Mutating a nanobody against a Trichoplax ADF-H domain

The target was an ADF-H domain-containing protein from Trichoplax: MTSGVTLGENVLSTYDDCQLRHKYKFILFKLNDNKTQIVVEDAVTEGSYEDLLARLPEDDGRFAVYDFQYFTADGGERNKLVLIAWVPDTAKIKVKMVYASSKENLKKELNGIHLHVQATDKDELDKDDILSKLSAGGSK

The starting nanobody, numbered sequentially along its chain, was: QVQLVESGGGLVQPGGRLRLSCAASGFTFARSDLQWYRQSPGTERELVAAIMAVNGKTDYGDSVKGRFTISRDNAKTTVYLEMNSLKPEDTATYYCSAIVGINAYWGRGTQVTVSS

The predicted pose of the binder on its target:
């Protein structure tokens, strides 16, 4: 039984700015140094999905929220939030265990996520695959 | 369904040896990191030993370094903990753990008691 970590004090307010006010294109979250809290690493107002992927470390974990824009078949513009749990195979065991135990708490606290993606390598974060999953439920 | 079943615990005298086994099923064992944790009453669970799937590297808690050895047998889907030079402070419930994807799974534990 591994105890999860708490959310840092600005995590929910930063997420609300993204979800409710569309203030950020993406948010990066990480564990603080002593691995007791999830904290905001960065909240980016303008950036691409590729910019997010370039920020994911090769040997450490991250959580991220990205605001995907797509168009429905009838021409409607949609924005859907995706939560990414990045835990690469090369991360240390202690890091993997803490991210594993923290994932469910973060998912519960972040309302309005349309898709949850878990990845141990960047091939699992293909942009077109994610966009396909976001549009599949809305055949329009 | 992921299952982890520990065995090999028991009562042993100081300086003795034990070998713990953890039989695993329900997941791709060879691609999963394996760990041993332990917990004494009133304390938090602590990492004892780990073996990574990606590179086979091992890691050990400071208090057991040089005395304990983790190993894995992918053909038997079993992870082991060889425990030598046991001390009373090694008394604890020992838990097998596996990381499958980004999820962690735990066994029910096996008791190790080191006392004269």
């Amino acid at each position: 039984m591994t105890s999860g970590v708490t959310l840092g004090e600005n995590v929910l307010s930063t997420y609300d700015d993204c979800q409710l006010r569309h203030k950020y294109k993406f948010i990066l979250f990480k564990l603080n140094d002593n691995k007791t809290q999830i904290v905001v690493e960065d909240a980016v107002t303008e950036g691409s999905y590729e910019d997010l992927l370039a920020r994911l470390p090769e040997d450490d974990g991250r959580f991220a929220v990205y605001d995907f824009q797509y168009f429905t078949a009838d021409g409607g513009e949609r924005n859907k939030l995706v939560l990414i749990a990045w835990v690469p195979d090369t991360a240390k065991i202690k890091v993997k265990m803490v991210y594993a135990s923290s994932k469910e708490n973060l998912k519960k606290e972040l309302n309005g996520i349309h898709l949850h993606v878990q990845a141990t390598d960047k091939d699992e974060l293909d942009k077109d695959d994610i966009l396909s999953k976001l549009s599949a439920g809305g055949s329009k | 369904q992921v299952q982890l079943v520990e065995s090999g615990g028991g009562l042993v005298q100081p300086g003795g040896r034990l070998r713990l086994s953890c039989a695993a099923s329900g997941f791709t064992f060879a691609r999963s990191d394996l760990q041993w944790y332990r917990q004494s009453p009133g304390t938090e669970r602590e990492l004892v030993a780990a073996i990574m799937a990606v590179n086979g590297k091992t890691d050990y808690g400071d208090s057991v370094k040089g005395r304990f050895t983790i190993s894995r047998d992918n053909a038997k889907t079993t992870v082991y903990l060889e425990m030598n030079s046991l001390k009373p402070e090694d008394t604890a419930t020992y838990y097998c753990s596996a990381i499958v994807g980004i999820n962690a799974y735990w066994g029910r534990g096996t008791q190790v008691t080191v006392s004269s």

Every structure and outcome here came from computed predictions, not from measurements of affinity.

The first variant combined Asp33→Tyr in the nanobody's CDR1 with Val54→Leu in CDR2. Asp33 had rested against the target's Ile93 and formed a salt bridge with Lys96, while Val54 touched the target's Asp89. Predicted binding was sharply reduced, and no reliable pose emerged. Losing the charge pair was a plausible cause, though either larger side chain might have crowded the interface.

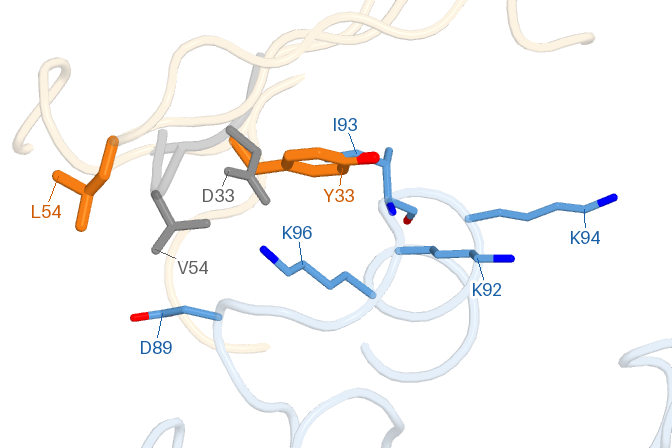
Asp33→Tyr and Val54→Leu overlaid on the earlier pose, with old side chains gray, new ones orange, and target residues including Asp89, Ile93 and Lys96 blue. In every panel, a dashed line is a polar contact in that particular model; a bond that most other predictions lack is treated as absent in the text.

Next came Ala50→Ser in CDR2 and Gly101→Ile in CDR3. Ala50 had leaned on the target's Ile93, and Gly101 had only grazed Thr120. Predicted binding was essentially unchanged, so the starting design remained the baseline. Serine kept the Ile93 contact, and isoleucine merely brushed the target's Gln118 and Thr120, apparently adding little.

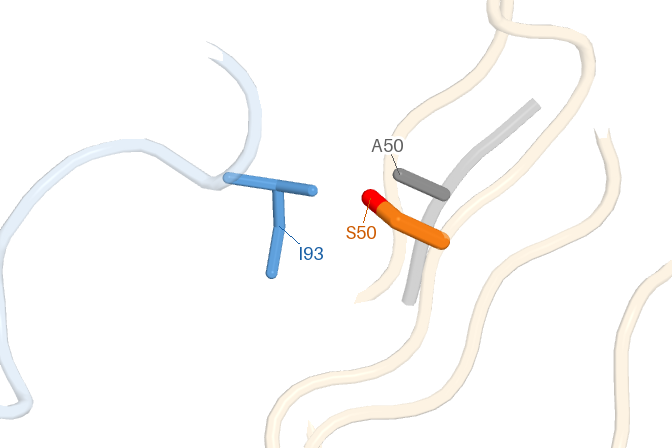
Ala50→Ser beside the target's Ile93.

Ile99→Arg changed a CDR3 residue that had nestled against Ile93, Lys96 and Met97 on a target helix. This variant ranked far lower, with no dependable placement. Arginine probably suited the spot poorly, bringing a long, positive side chain onto a greasy patch beside a lysine.

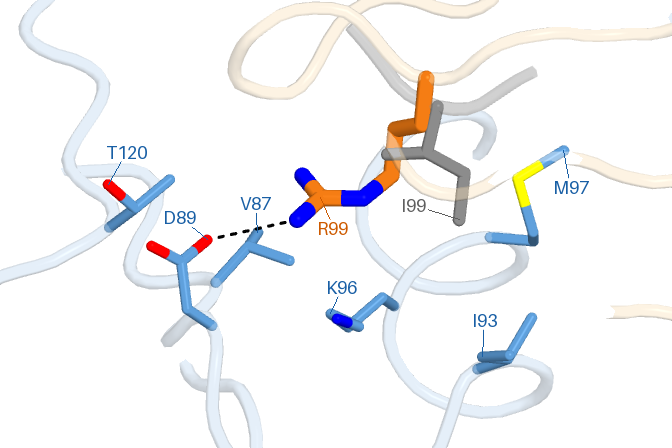
Ile99→Arg with the target's Ile93, Lys96 and Met97.

Asp33→Asn was then paired with Ala104→Leu. Asp33 had been the partner of the target's Lys96, and Ala104, in CDR3, had sat against Met97. Predicted binding was greatly reduced, and the pose became uncertain. Asparagine has aspartate's shape without its charge, which again suggested the salt bridge, but leucine's bulk could equally have been responsible.

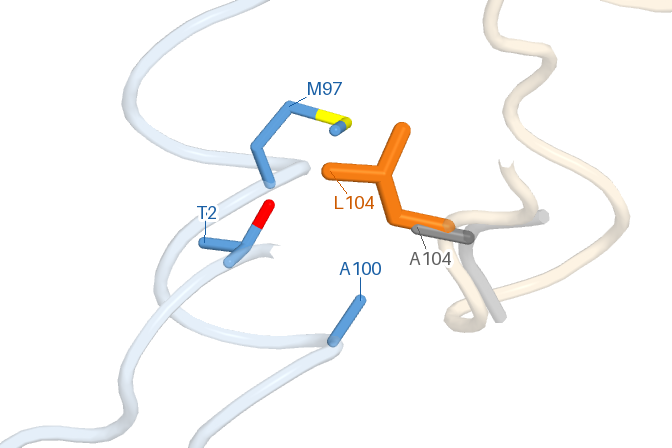
Ala104→Leu overlaid on the earlier pose near the target's Met97 and Ala100.

Ala50→Ile and Ile102→Leu followed. Ala50 had contacted the target's Ile93, while Ile102, in CDR3, had lain against Val87, Lys103 and Gln118. The pair ranked much lower and gave no trustworthy complex. Both positions stayed hydrophobic, so size or branching was the likelier problem, though at which one was unclear.

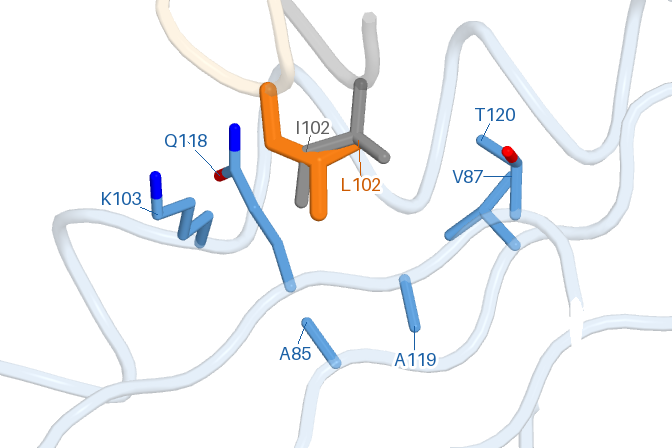
Ile102→Leu among the target's Ala85, Val87, Lys103 and Gln118.

Gly101→Lys and Ile102→Val altered neighbours in CDR3, the glycine barely reaching the target's Thr120 and the isoleucine touching Val87, Lys103 and Gln118. Predicted binding was improved, and this became the baseline. Lys101 lay along the target's Gln118 and formed a salt bridge with Glu124. Val102 kept the old contacts, added Ala85, and made backbone hydrogen bonds to Lys103 and Gln118. The nanobody's Asn103 also gained a hydrogen bond to Gln118. The shorter side chain may have let the loop settle closer while lysine anchored it, but their shares were not separable here.

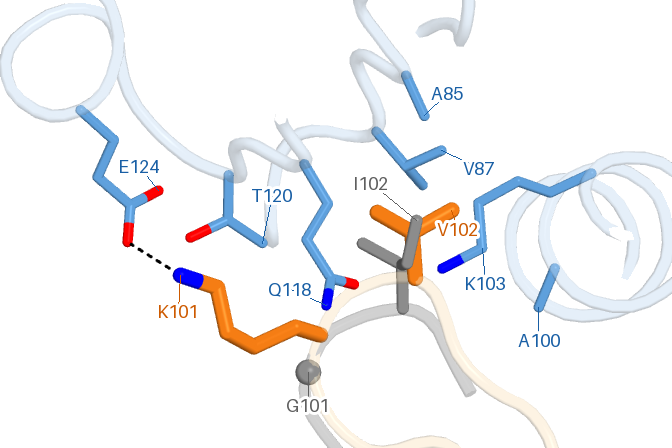
Gly101→Lys and Ile102→Val with the target's Ala85, Val87, Lys103, Gln118 and Glu124.

On that baseline, Asp33→Arg replaced the partner of the target's Lys96, and Ile51→Leu changed a CDR2 residue that had scarcely touched Ile93. The variant ranked far lower and could not be placed with confidence. Turning a salt bridge into two facing positive charges was the likely reason, although the leucine was not tested alone.

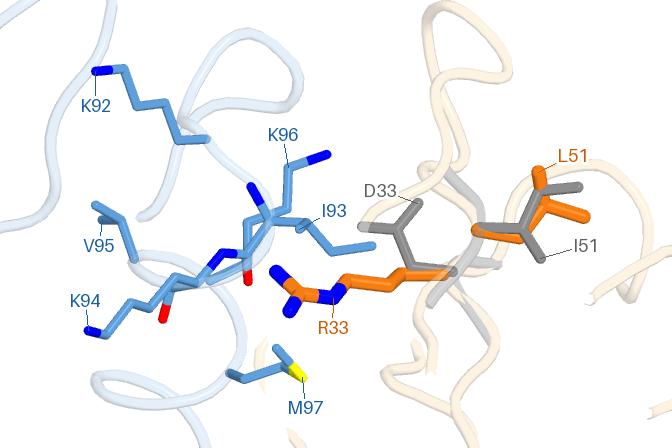
Asp33→Arg and Ile51→Leu overlaid on the earlier pose near the target's Ile93 and Lys96.

Ala50→Gly removed the methyl group that had pressed on the target's Ile93. The design ranked higher, and the mutation was carried forward. Glycine hardly touched Ile93, but the nanobody's framework Leu47 now met the target's Lys94. Making room seemed to let the helix sit closer, consistent with small serine having been tolerated here earlier.

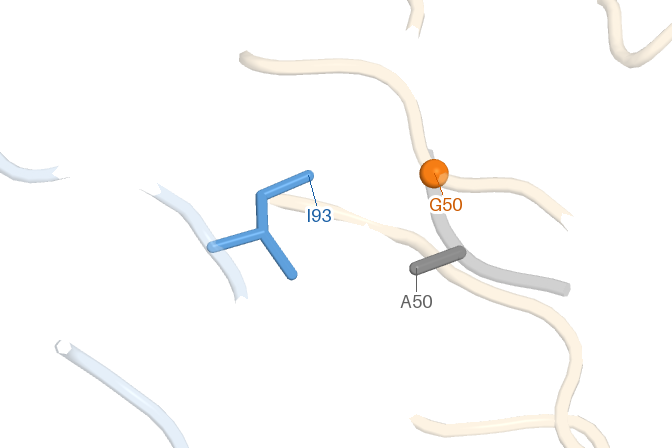
Ala50→Gly beside the target's Ile93.

Val102→Asn came next. In the current baseline, valine had fitted among the target's Ala85, Val87, Ala100, Lys103 and Gln118, with backbone hydrogen bonds to the last two. Predicted binding was reduced. Asparagine retained only the backbone bond to Lys103, while the nanobody's Lys101 lost Gln118 and Glu124 and its Leu47 lost Lys94. A polar amide apparently could not fill this largely nonpolar niche.

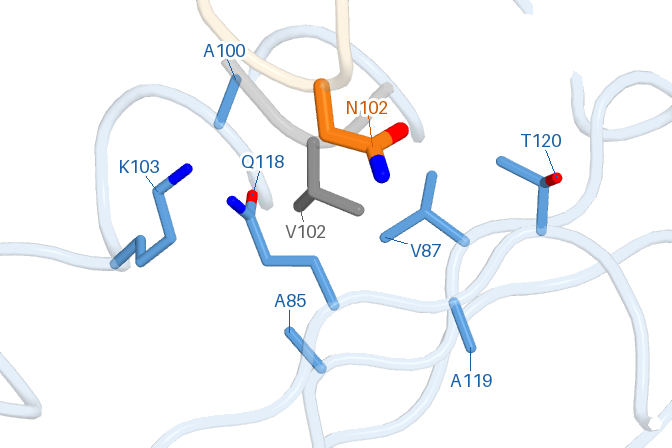
Val102→Asn among the target's Ala85, Val87, Ala100, Lys103 and Gln118.

Leu34→Val, at a CDR1 position just brushing the target's Ile93, was combined with Val102→Thr in that same niche. This variant ranked lower. Val34 remained peripheral. Thr102 hydrogen-bonded to the target's Lys103 and Gln118, but stopped packing against Ala85, Ala100 and Lys103 and lost the backbone bond to Gln118. The nanobody's Lys101 also slipped off Gln118.

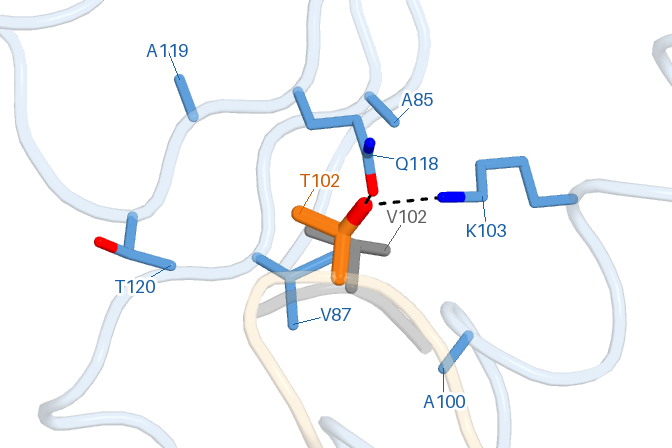
Val102→Thr with the target's Ala85, Val87, Lys103 and Gln118.

Val102→Thr was then made alone, changing only the residue seated by the target's Ala85 and Val87. Again predicted binding was reduced, with the same contact changes, so threonine was enough to account for a drop. It nearly matches valine in shape, but has a hydroxyl in place of a methyl. Its new hydrogen bonds apparently did not repay the lost nonpolar contact.

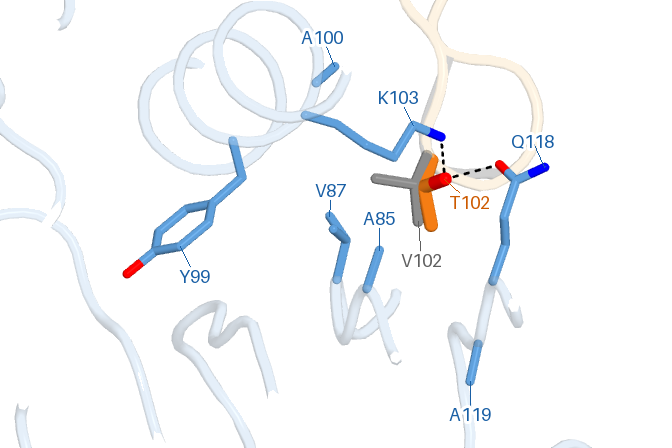
Val102→Thr near the target's Val87, Tyr99, Ala100 and Gln118.

Lys101→Leu replaced the side chain that had run along the target's Gln118 to pair with Glu124. The result ranked below the baseline. Leucine only skimmed Thr120, and the nanobody's Val102 lost the target's Ala100. As with isoleucine earlier, hydrophobic bulk found little to hold, suggesting that lysine's reach and charge mattered.

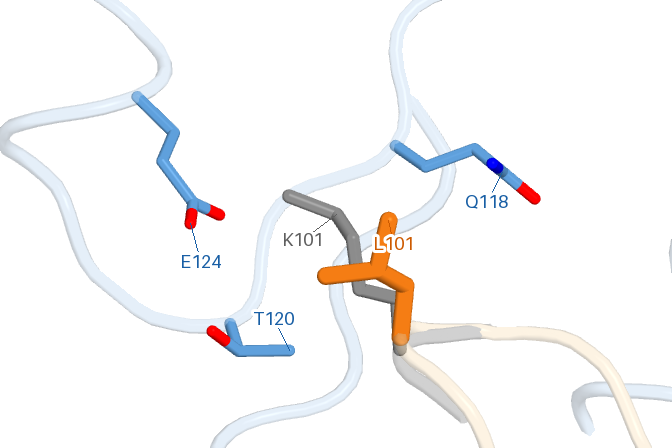
Lys101→Leu with the target's Gln118, Thr120 and Glu124.

Gln35→Trp was tried with Lys101→Arg. Gln35, in CDR1, had touched the target's Ile93 and Met97, and Lys101 had engaged Gln118 and Glu124. Predicted binding was heavily reduced, leaving no credible pose. Arginine preserved the charge, so a large indole crowding the helix was the stronger suspect, though neither mutation was isolated.

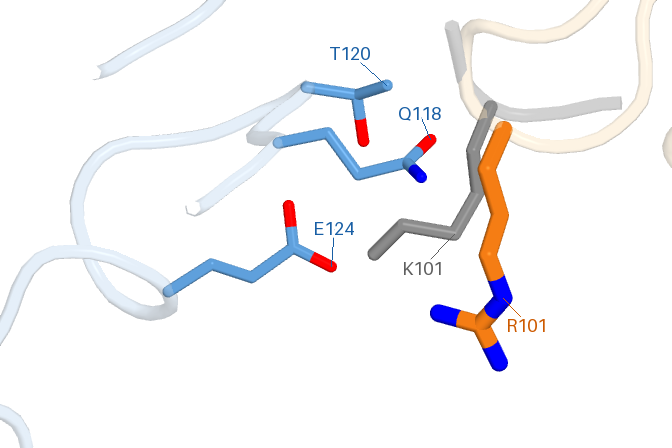
Lys101→Arg overlaid on the earlier pose near the target's Gln118, Thr120 and Glu124.

Ile51→Pro changed the CDR2 residue at the fringe of the target's Ile93. It ranked lower. The nanobody's Pro51 and Ile99 both gained contact with Ile93, but its Met52 lost Thr90 and Ile93, and Asp33 no longer packed against Lys96. Proline's constrained backbone probably displaced its neighbour.

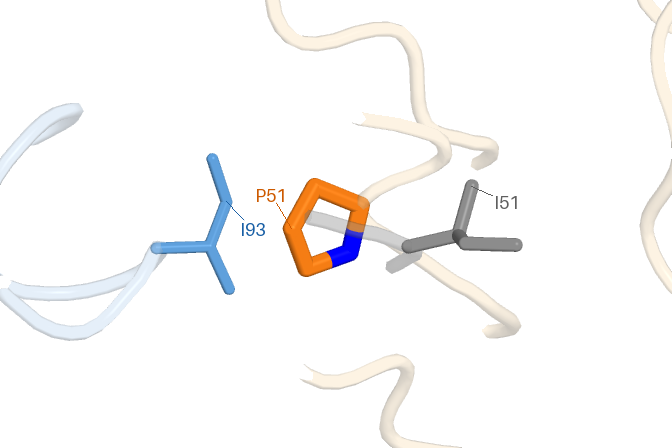
Ile51→Pro beside the target's Ile93.

Ala53→Phe in CDR2 came with Val100→Glu in CDR3. Ala53 had made no consistent target contact, and Val100 had only grazed Gln118. Predicted binding was improved, and both mutations entered the baseline. Phe53 rested against Asp89 in a target loop, Glu100 stayed marginal, and the nanobody's Lys101 gained Thr120. The ring's added contact offered one explanation, but a contribution from glutamate could not be excluded.

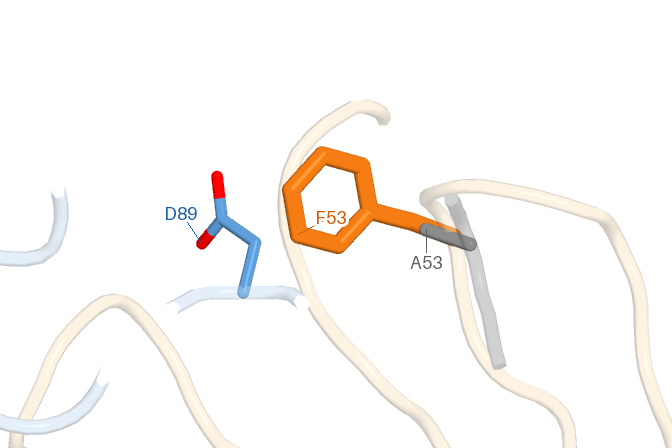
Ala53→Phe beside the target's Asp89.

Asp33→Glu and Phe53→Arg followed. Asp33 had touched the target's Ile93 and paired with Lys96, while Phe53 had covered Asp89. The variant ranked far lower. Glu33 kept the Lys96 salt bridge and Arg53 formed one with Asp89, but the longer glutamate also approached Asp89's like charge and no longer packed on the helix. The nanobody's Met52, Val54 and Lys101 lost Thr90, Asp89 and Thr120 respectively, although Ile99 gained Ala100. Repulsion and poorer fit seemingly outweighed the new charge pair.

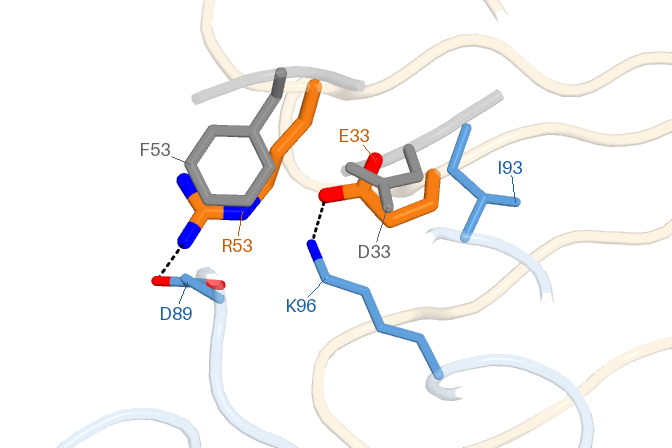
Asp33→Glu and Phe53→Arg with the target's Asp89, Ile93 and Lys96.

Phe53→Tyr added a hydroxyl to the ring on the target's Asp89, and Val102→Ile enlarged the residue between Val87, Lys103 and Gln118. Predicted binding was reduced. Tyr53 kept its contact and added a hydrogen bond to Asp89. Ile102, however, lost its packing on the target's Lys103 and the backbone bond to Gln118, from which the nanobody's Lys101 and Asn103 also detached. The extra carbon probably pushed CDR3 outward, though tyrosine's own effect remained unknown.

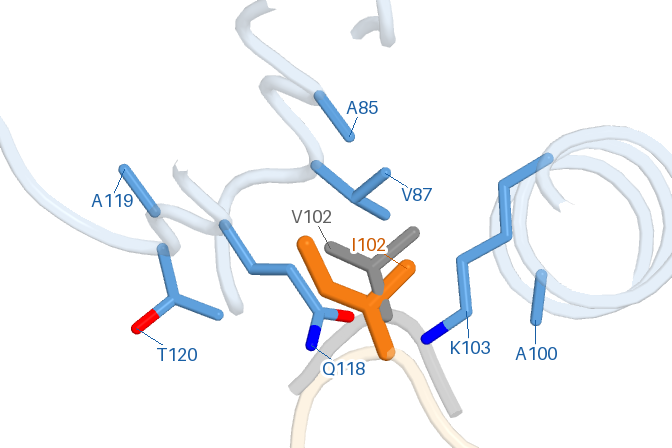
Val102→Ile among the target's Ala85, Val87, Lys103 and Gln118.

The best design overall carried Ala50→Gly, Ala53→Phe, Val100→Glu, Gly101→Lys and Ile102→Val. It ranked far higher than the start, with a confidently predicted interface.

Its sequence was: QVQLVESGGGLVQPGGRLRLSCAASGFTFARSDLQWYRQSPGTERELVAGIMFVNGKTDYGDSVKGRFTISRDNAKTTVYLEMNSLKPEDTATYYCSAIEKVNAYWGRGTQVTVSS

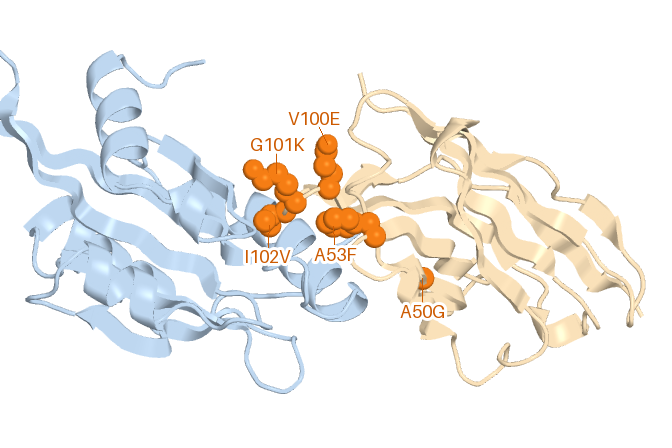
The final complex, with the target pale blue, the nanobody pale orange, and side chains that differ from the start as orange spheres.

Taken together, the predictions favored a close fit along the target helix bearing Ile93, Lys96 and Met97. On the nanobody, that meant a short acid at 33 facing Lys96, hydrophobic isoleucine at 99 and glycine at 50, with Gln35, Tyr37, Ala104 and Trp106 gathered around Met97. At the target's Asp89 and Thr90, the preferred design used Met52, Phe53 and Val54, with Arg31 supplying a salt bridge. Against the target's strands, the predictions favored small, nonpolar valine at 102, backed by hydrogen bonds from Asn103, and a long, positive lysine at 101 reaching Glu124.

They disfavored arginine at 99, proline at 51, leucine at 101 and polar side chains at 102. With less certainty, because the mutations came in pairs, they also argued against replacing Asp33 or adding bulk at 35, 50, 102 or 104. Throughout, a new hydrogen bond or salt bridge did not improve predicted binding when it came at the expense of the surrounding fit.